A proline in a loop of the ferredoxin subunit of bacterial biphenyl dioxygenase marked this binding site. Flanked by a methionine and a second proline, it met both chains of the starting antibody Fv. All structures and binding effects described here were predicted computationally, and none was observed in an experiment.

Target sequence: MALLTVAHVSELSPGEARAVEVGGRAIALFRREEGWYAIDNTCPHRGCPLAEGEVEKFLVTCPCHGSQFDIRTGAVVMPPALAPVRPYRVVVQGEDVQIEVP

Starting Fv: VH: QVQLVQSGAEVKKPGASVKVSCKAFGYTFTDYIMHWVRQAPGQGLEWVGWIFLIEGVSRYAQKFQGRVTMTRDTSISTAYMELSRLRSDDTAVYYCARQRAKKNYGFDSWGQGTMVTVSS VL: DIQMTQSPSSVSASVGDRVTIACQASQYIIDYVNWYQQRPGKAPQLLIYKADKLKSGVPSRFSGSGSGTDFTLTINSLQPEDFATYYCQQIYGLLFTFGGGTKLEIK

Backbone model:
Amino acid sequence: MALLTVAHVSELSPGEARAVEVGGRAIALFRREEGWYAIDNTCPHRGCPLAEGEVEKFLVTCPCHGSQFDIRTGAVVMPPALAPVRPYRVVVQGEDVQIEVP
Amino acid sequence: QVQLVQSGAEVKKPGASVKVSCKAFGYTFTDYIMHWVRQAPGQGLEWVGWIFLIEGVSRYAQKFQGRVTMTRDTSISTAYMELSRLRSDDTAVYYCARQRAKKNYGFDSWGQGTMVTVSS
Amino acid sequence: DIQMTQSPSSVSASVGDRVTIACQASQYIIDYVNWYQQRPGKAPQLLIYKADKLKSGVPSRFSGSGSGTDFTLTINSLQPEDFATYYCQQIYGLLFTFGGGTKLEIK
Repeated sequence: MALLTVAHVSELSPGEARAVEVGGRAIALFRREEGWYAIDNTCPHRGCPLAEGEVEKFLVTCPCHGSQFDIRTGAVVMPPALAPVRPYRVVVQGEDVQIEVP
Repeated sequence: QVQLVQSGAEVKKPGASVKVSCKAFGYTFTDYIMHWVRQAPGQGLEWVGWIFLIEGVSRYAQKFQGRVTMTRDTSISTAYMELSRLRSDDTAVYYCARQRAKKNYGFDSWGQGTMVTVSS
Repeated sequence: DIQMTQSPSSVSASVGDRVTIACQASQYIIDYVNWYQQRPGKAPQLLIYKADKLKSGVPSRFSGSGSGTDFTLTINSLQPEDFATYYCQQIYGLLFTFGGGTKLEIK
């Protein structure tokens, strides 16, 4: 497991999301009022980018077919996706936003 | 007016199959997920499975895997649940219930229920 | 599967009382809980979704609370029409589970 810097804290405001590439993985990074969250960017249904989805509280809605995932745990809570996405630990060190990847 | 209308009561012998229909009125059928929930006499609610109506993708509770099939006909806004190899403990009221796709709401409209009685 | 343990299984109360019904999940489900009311001989009706959100048209004497594993439904100032059975339901993941139900009897 390695912590890799993916952004500066000033690059996203609360409510914003961004796709980042980290260790060969496409990861959706979310900034919320209370902190940062990260999950796989690739929806397991048809591969649509979750960073482009709408977020209400902690649910991201996949922009293609409306699968929903909890950005804290990666749990799938609305079909048509049938599997969860992987969550990643986010660490803010100074002004660096870091994601822990294998 | 939103309404789910189910087919009438059925009496079946053990080993038979039953197919219950649920016709939707007053809303866009394919915007929803259809769930099936059963309730044996004097017992609680038991979730059977769901079907995602636009794509026809479905998933069932483990207990029903291999005995239940959920289908739909979008041209007549109707969902179906078929349960095979019936046994006496399948005697229950079977409900359809909708859940809005892309919105995390509960089951906000239910059919009236279909009594299925399995007796020898 | 996530099990939902609902308590009590039945309760007797008077009109005007405050009633609290509990539901416990077998794992962390955050706030993915709904509550339903079922009157005798009728289909269930949604009361609360997402642990604490009141469905439109449901009287404000109903409220939901909880997060994680422990959830409650509260009925303030119980009315005669509240005589029913109440169910919690988890919706975390794609395999849904109901609690065993709580039968509310009016004295």

Binder residues are labelled VH or VL, and unlabelled residues belong to the target. Numbering runs sequentially along each chain and follows no antibody scheme.

## Round 1: VH W50D

VH W50D, applied to the starting Fv, yielded a far looser predicted binder. The tryptophan, in CDR-H2, had rested against P79 and L82, whereas the aspartate variant could not be placed reliably on the target. A small charged group was probably a poor substitute for a broad ring against these nonpolar residues. The start remained the running best.

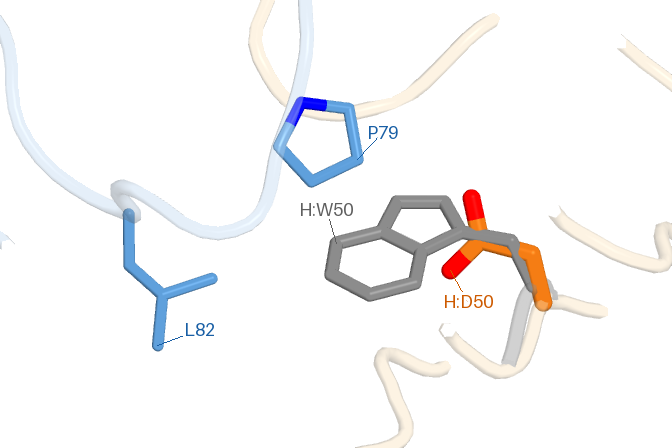
VH W50D on the earlier pose near P79 and L82, with the old side chain gray, the new one orange and target residues blue. These views use one predicted model apiece and draw its polar contacts as dashes; some don't hold up in repeat predictions, and the text doesn't count them.

## Round 2: VL Y32H

With VL Y32H made, recognition of the target was predicted to continue about unaltered. The CDR-L1 tyrosine had lain against L59, D70 and V77 and hydrogen-bonded to D70. Histidine kept only the L59 contact, suggesting that the others counted for little in this design. The mutation was not kept.

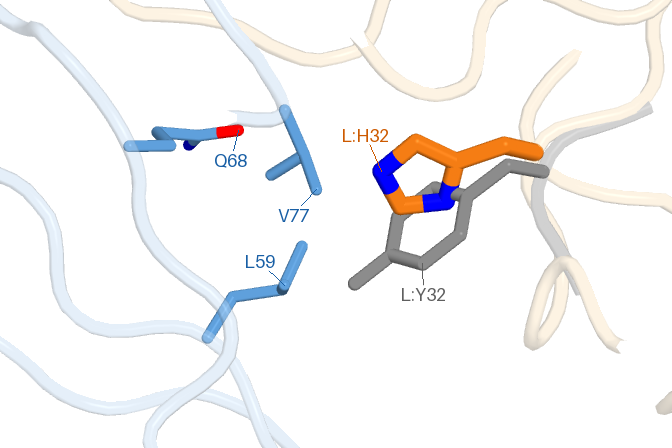
VL Y32H near L59, Q68 and V77, with the old binder laid onto the new pose.

## Round 3: VH A101I/VL L94Y

The modelled interaction between the target and the VH A101I/VL L94Y variant suffered. VH A101 in CDR-H3 had only grazed M78, while VL L94 in CDR-L3 had nestled among V76, M78, P79 and L82. The variant had no dependable pose. Either larger side chain may have crowded the target loop, and both were dropped.

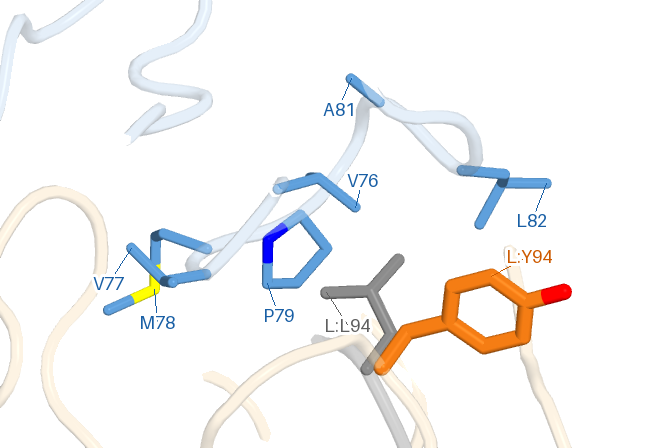
VL L94Y on the earlier pose, beside V76, M78, P79 and L82.

## Round 4: VL I30V/VL G93R

The computed verdict on VL I30V/VL G93R was inconsequential. In CDR-L1, valine only brushed D70 and R72, where isoleucine had leaned on R72. In CDR-L3, arginine retained glycine's main-chain hydrogen bond with V76, a bond that needs no side chain. VH Q99 gained contact with M78, but the running best stayed the same.

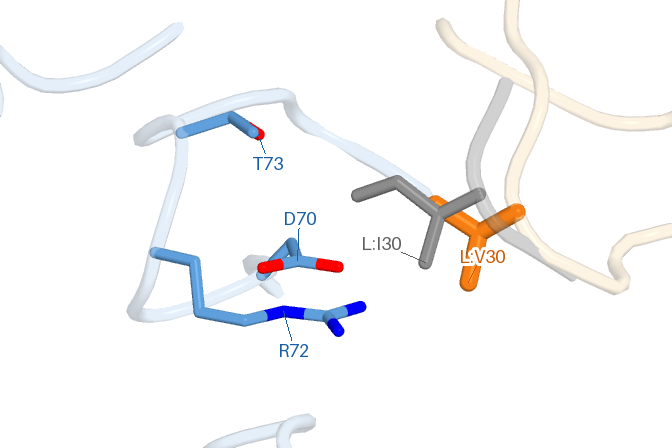
VL I30V beside D70, R72 and T73.

## Round 5: VH E55D

Applying VH E55D gave a binder predicted to be far tighter. The CDR-H2 glutamate had hydrogen-bonded to H45; aspartate kept that bond and added a salt bridge with R46. The pose shifted, and VH W50 gained contact with P80 and VH F52 with H65. Being one methylene shorter, aspartate may have engaged both polar partners while letting the nearby rings settle in. This became the running best.

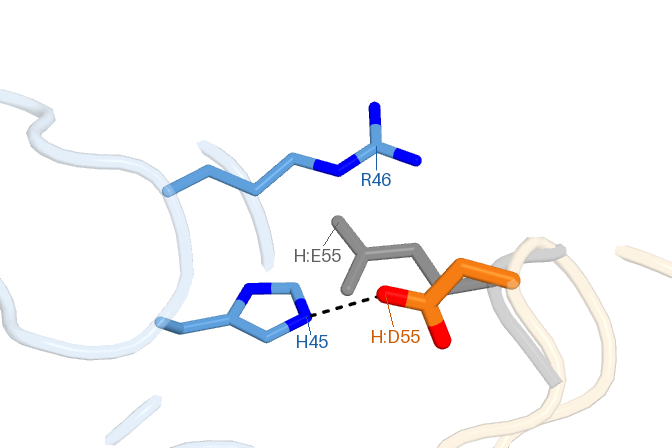
VH E55D with H45 and R46, the old binder superimposed on the new pose.

## Round 6: VH F52S/VH K103G

Once VH F52S/VH K103G was made, predicted recognition deteriorated sharply. The CDR-H2 phenylalanine had covered H65 and P80, while serine scarcely reached P80. VH position 103 in CDR-H3 only skimmed M78 before and after. Losing the ring seemed the likelier cause, though neither mutation was tested alone. New contacts from VH I33, VH I54 and VH D55 did not compensate, and the pair was discarded.

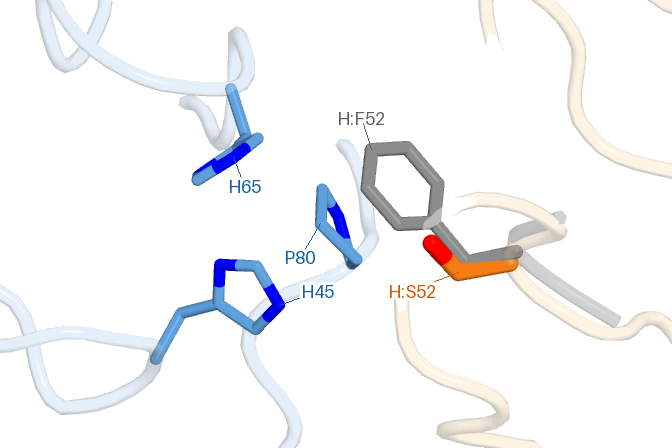
VH F52S beside H45, H65 and P80.

## Round 7: VH I33F/VL Y32L

The predicted interaction with the VH I33F/VL Y32L variant benefited. In CDR-H1, isoleucine had hardly reached P79, whereas phenylalanine lay against both P79 and P80; aromatic faces generally pair well with proline rings. The VL leucine gave up tyrosine's packing with L59 and M78 and its bond to Q68, and only grazed V77.

Elsewhere, VH K102 bonded to the P63 backbone, VL D31 and VL K50 formed salt bridges with K57 and E56 respectively, and VH W50 lost P80. Both mutations entered the running best, though this round alone could not separate their effects.

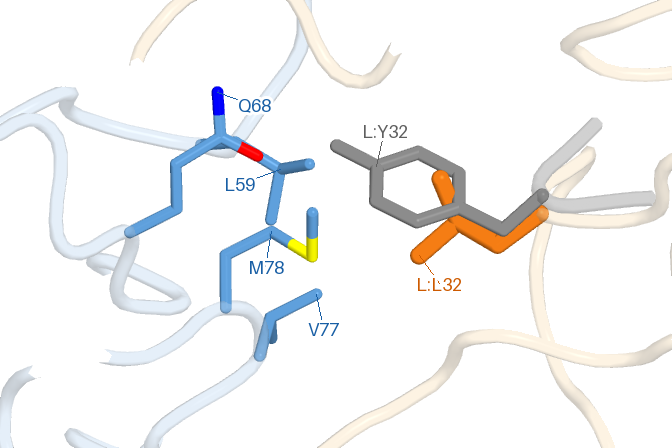
VL Y32L beside L59, Q68, V77 and M78.

## Round 8: VL L32Y

The reversion VL L32Y was judged inconsequential for predicted binding. Tyrosine regained L59, V77, M78 and the Q68 hydrogen bond, while the links from VH K102 to P63 and VL D31 to K57 disappeared, perhaps an even trade. This pointed to VH I33F as the source of the previous gain. Leucine stayed in the running best.

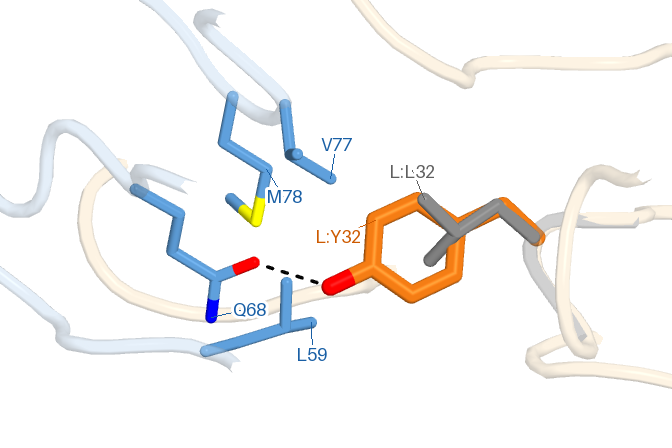
VL L32Y with L59, Q68, V77 and M78.

## Round 9: VL G93R

VL G93R, applied alone to the running best, yielded a looser modelled binder. Glycine and arginine made the same main-chain hydrogen bond, now with V77, and VL L94 and VL F96 even gained contacts. The contacts therefore did not explain the decline. Glycine was retained.

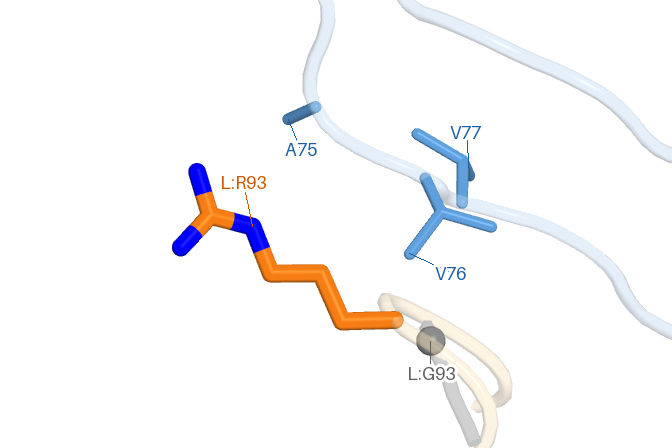
VL G93R near A75, V76 and V77.

## Round 10: VH I54E/VL I30Y

With VH I54E/VL I30Y in place, recognition was expected to stay much the same. In CDR-H2, glutamate replaced a glancing contact at H65 with a salt bridge to R46. The VL tyrosine kept L59, lost F58 and hydrogen-bonded to D70 and R72. The new polar bonds may only have repaid the cost of displacing water, and neither mutation was carried forward.

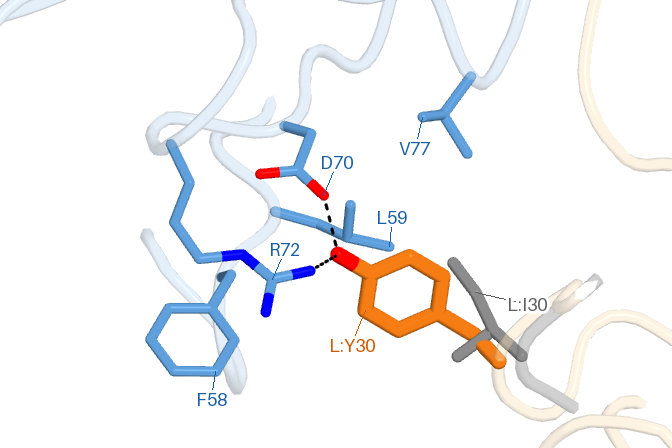
VL I30Y among F58, L59, D70, R72 and V77.

## Round 11: VH F52L/VH Q99V

The computed interaction between the target and the VH F52L/VH Q99V variant suffered. Leucine held H65 and P80 but lacked phenylalanine's contact with H45, and valine in CDR-H3 lost glutamine's faint touch on M78. VH W50 picked up P80 and VL F96 picked up P79. The result fitted a preference for a ring at VH position 52, although valine could also have contributed. The pair was set aside.

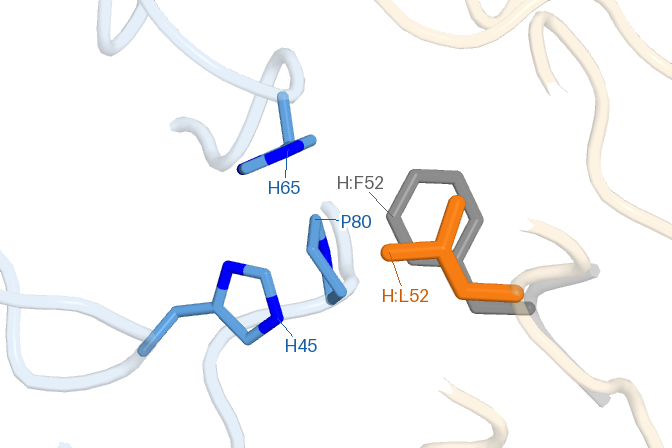
VH F52L with H45, H65 and P80.

## Round 12: VL L32Y/VL G93D

For VL L32Y/VL G93D, the predicted verdict was beneficial. Tyrosine again lay against L59, V77 and M78 and bonded to Q68. Aspartate only brushed V77, whose main-chain hydrogen bond passed from VL G93 to VL L94. VH W50 gained P80 and VL I30 gained K57, while VL D31 lost its salt bridge.

Since tyrosine alone had been neutral in round 8, aspartate appeared to make the difference, at least alongside tyrosine. Its own slight contact did not explain why. The pair joined the running best.

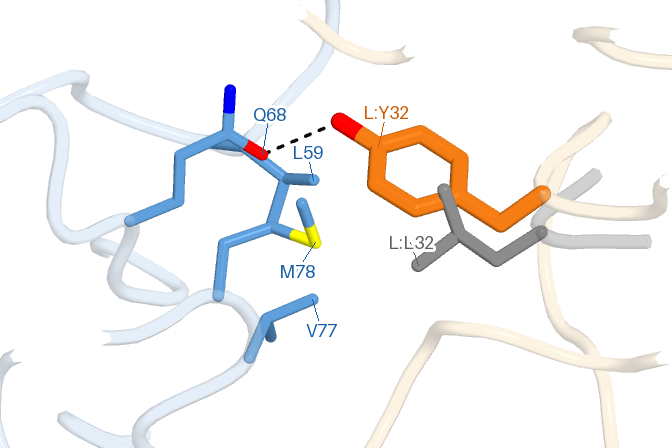
VL L32Y near L59, Q68, V77 and M78.

## Round 13: VL I91F/VL D93A

Introducing VL I91F/VL D93A into CDR-L3 produced a looser predicted binder. Phenylalanine met M78 as isoleucine had, and alanine grazed V77 as aspartate had, but VL F96 lost P79. Extra bulk may have displaced that neighbour, or the missing carboxylate may have mattered. Neither mutation was kept.

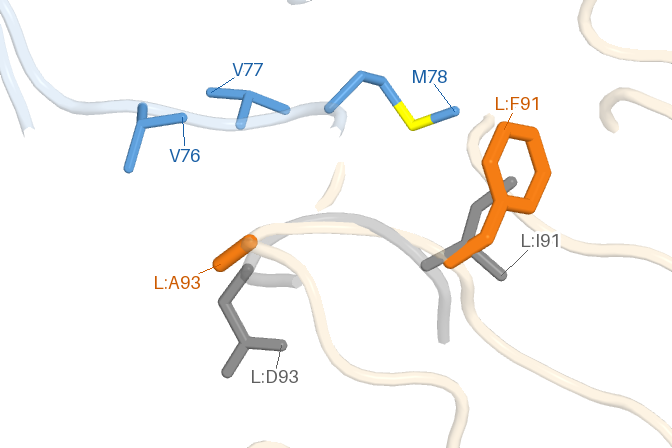
VL I91F/VL D93A beside V76, V77 and M78.

## Round 14: VL Y32N

When VL Y32N was made, modelled recognition deteriorated. Asparagine hardly reached L59 and V77 and lost M78 and Q68. VH N104 took up those two partners and VH K102 gained packing with C64, but VL K50 lost E56 and VL I91 lost M78. Histidine and leucine had been tolerated here earlier, so asparagine may have been too small and polar, or tyrosine may have mattered more in this background. Tyrosine stayed.

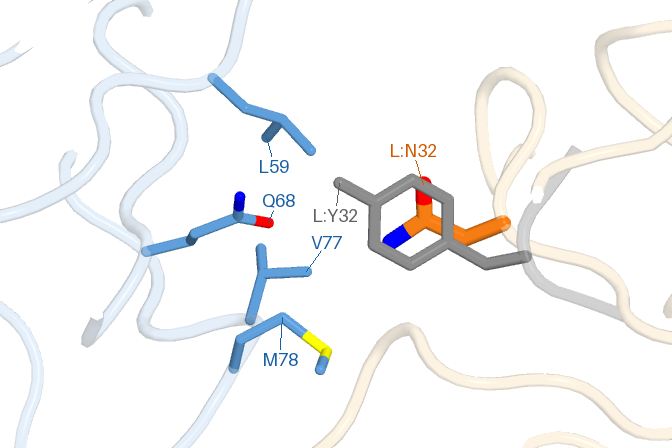
VL Y32N with L59, Q68, V77 and M78.

## Round 15: VH F33V

The target's predicted interaction with the VH F33V variant suffered severely. Phenylalanine had spanned P79 and P80, and with valine no trustworthy pose emerged. A short branched side chain probably could not cover the prolines, consistent with isoleucine's marginal contact before round 7. The running best was unchanged.

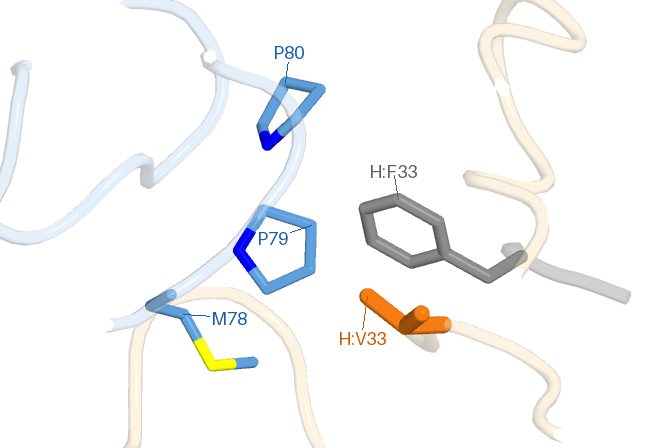
VH F33V on the earlier pose, near M78, P79 and P80.

## Round 16: VH N104P/VL Y32L

The computed verdict on VH N104P/VL Y32L was detrimental. Proline in CDR-H3 lost asparagine's light contact with M78, while leucine only skimmed L59 and V77 and gave up M78 and Q68. VL I30 lost K57 and F58, although VL D31 recovered its salt bridge. Either a constrained CDR-H3 backbone or the missing tyrosine could have been responsible, and the pair was dropped.

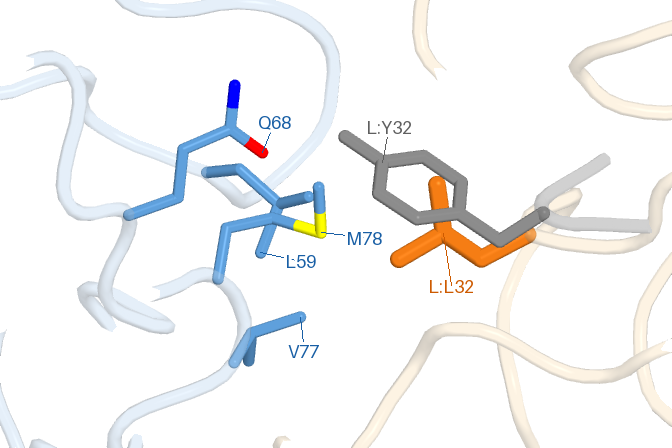
VL Y32L near L59, Q68, V77 and M78.

## What the predictions favored

The best design overall came from round 12. It carried VH I33F/VH E55D/VL G93D and was predicted to bind far better than the start.

Final Fv: VH: QVQLVQSGAEVKKPGASVKVSCKAFGYTFTDYFMHWVRQAPGQGLEWVGWIFLIDGVSRYAQKFQGRVTMTRDTSISTAYMELSRLRSDDTAVYYCARQRAKKNYGFDSWGQGTMVTVSS VL: DIQMTQSPSSVSASVGDRVTIACQASQYIIDYVNWYQQRPGKAPQLLIYKADKLKSGVPSRFSGSGSGTDFTLTINSLQPEDFATYYCQQIYDLLFTFGGGTKLEIK

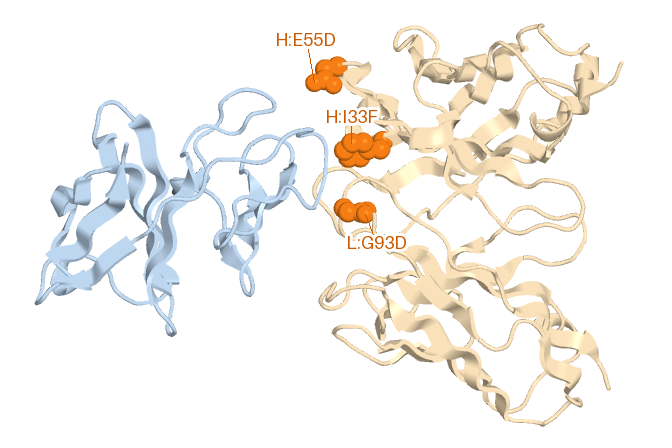
The whole final complex, with the target pale blue, the binder pale orange and side chains that differ from the start as orange spheres.

The predictions favored aromatic cover for P79 and P80, supplied by VH F33, VH W50 and VH F52, with the last also meeting H45 and H65. Next to this cluster they favored the short acid VH D55, which engaged both H45 and R46.

On the light chain, the preferred design placed the aliphatic VL L94 among V76, M78, P79 and L82, and VL I91 against M78. It paired VL Y32, which met L59, V77, M78 and Q68, with aspartate at VL position 93, although preferences at those two positions seemed to depend on the background.

The clearest things to avoid were aspartate at VH position 50 and valine at VH position 33, followed by asparagine at VL position 32 and arginine at VL position 93. Removing the VH F52 ring or enlarging VL I91 or VL L94 also looked unfavorable, though only paired mutations tested these. Extra polar bonds from VH position 54 and VL position 30, tried together, brought no predicted gain.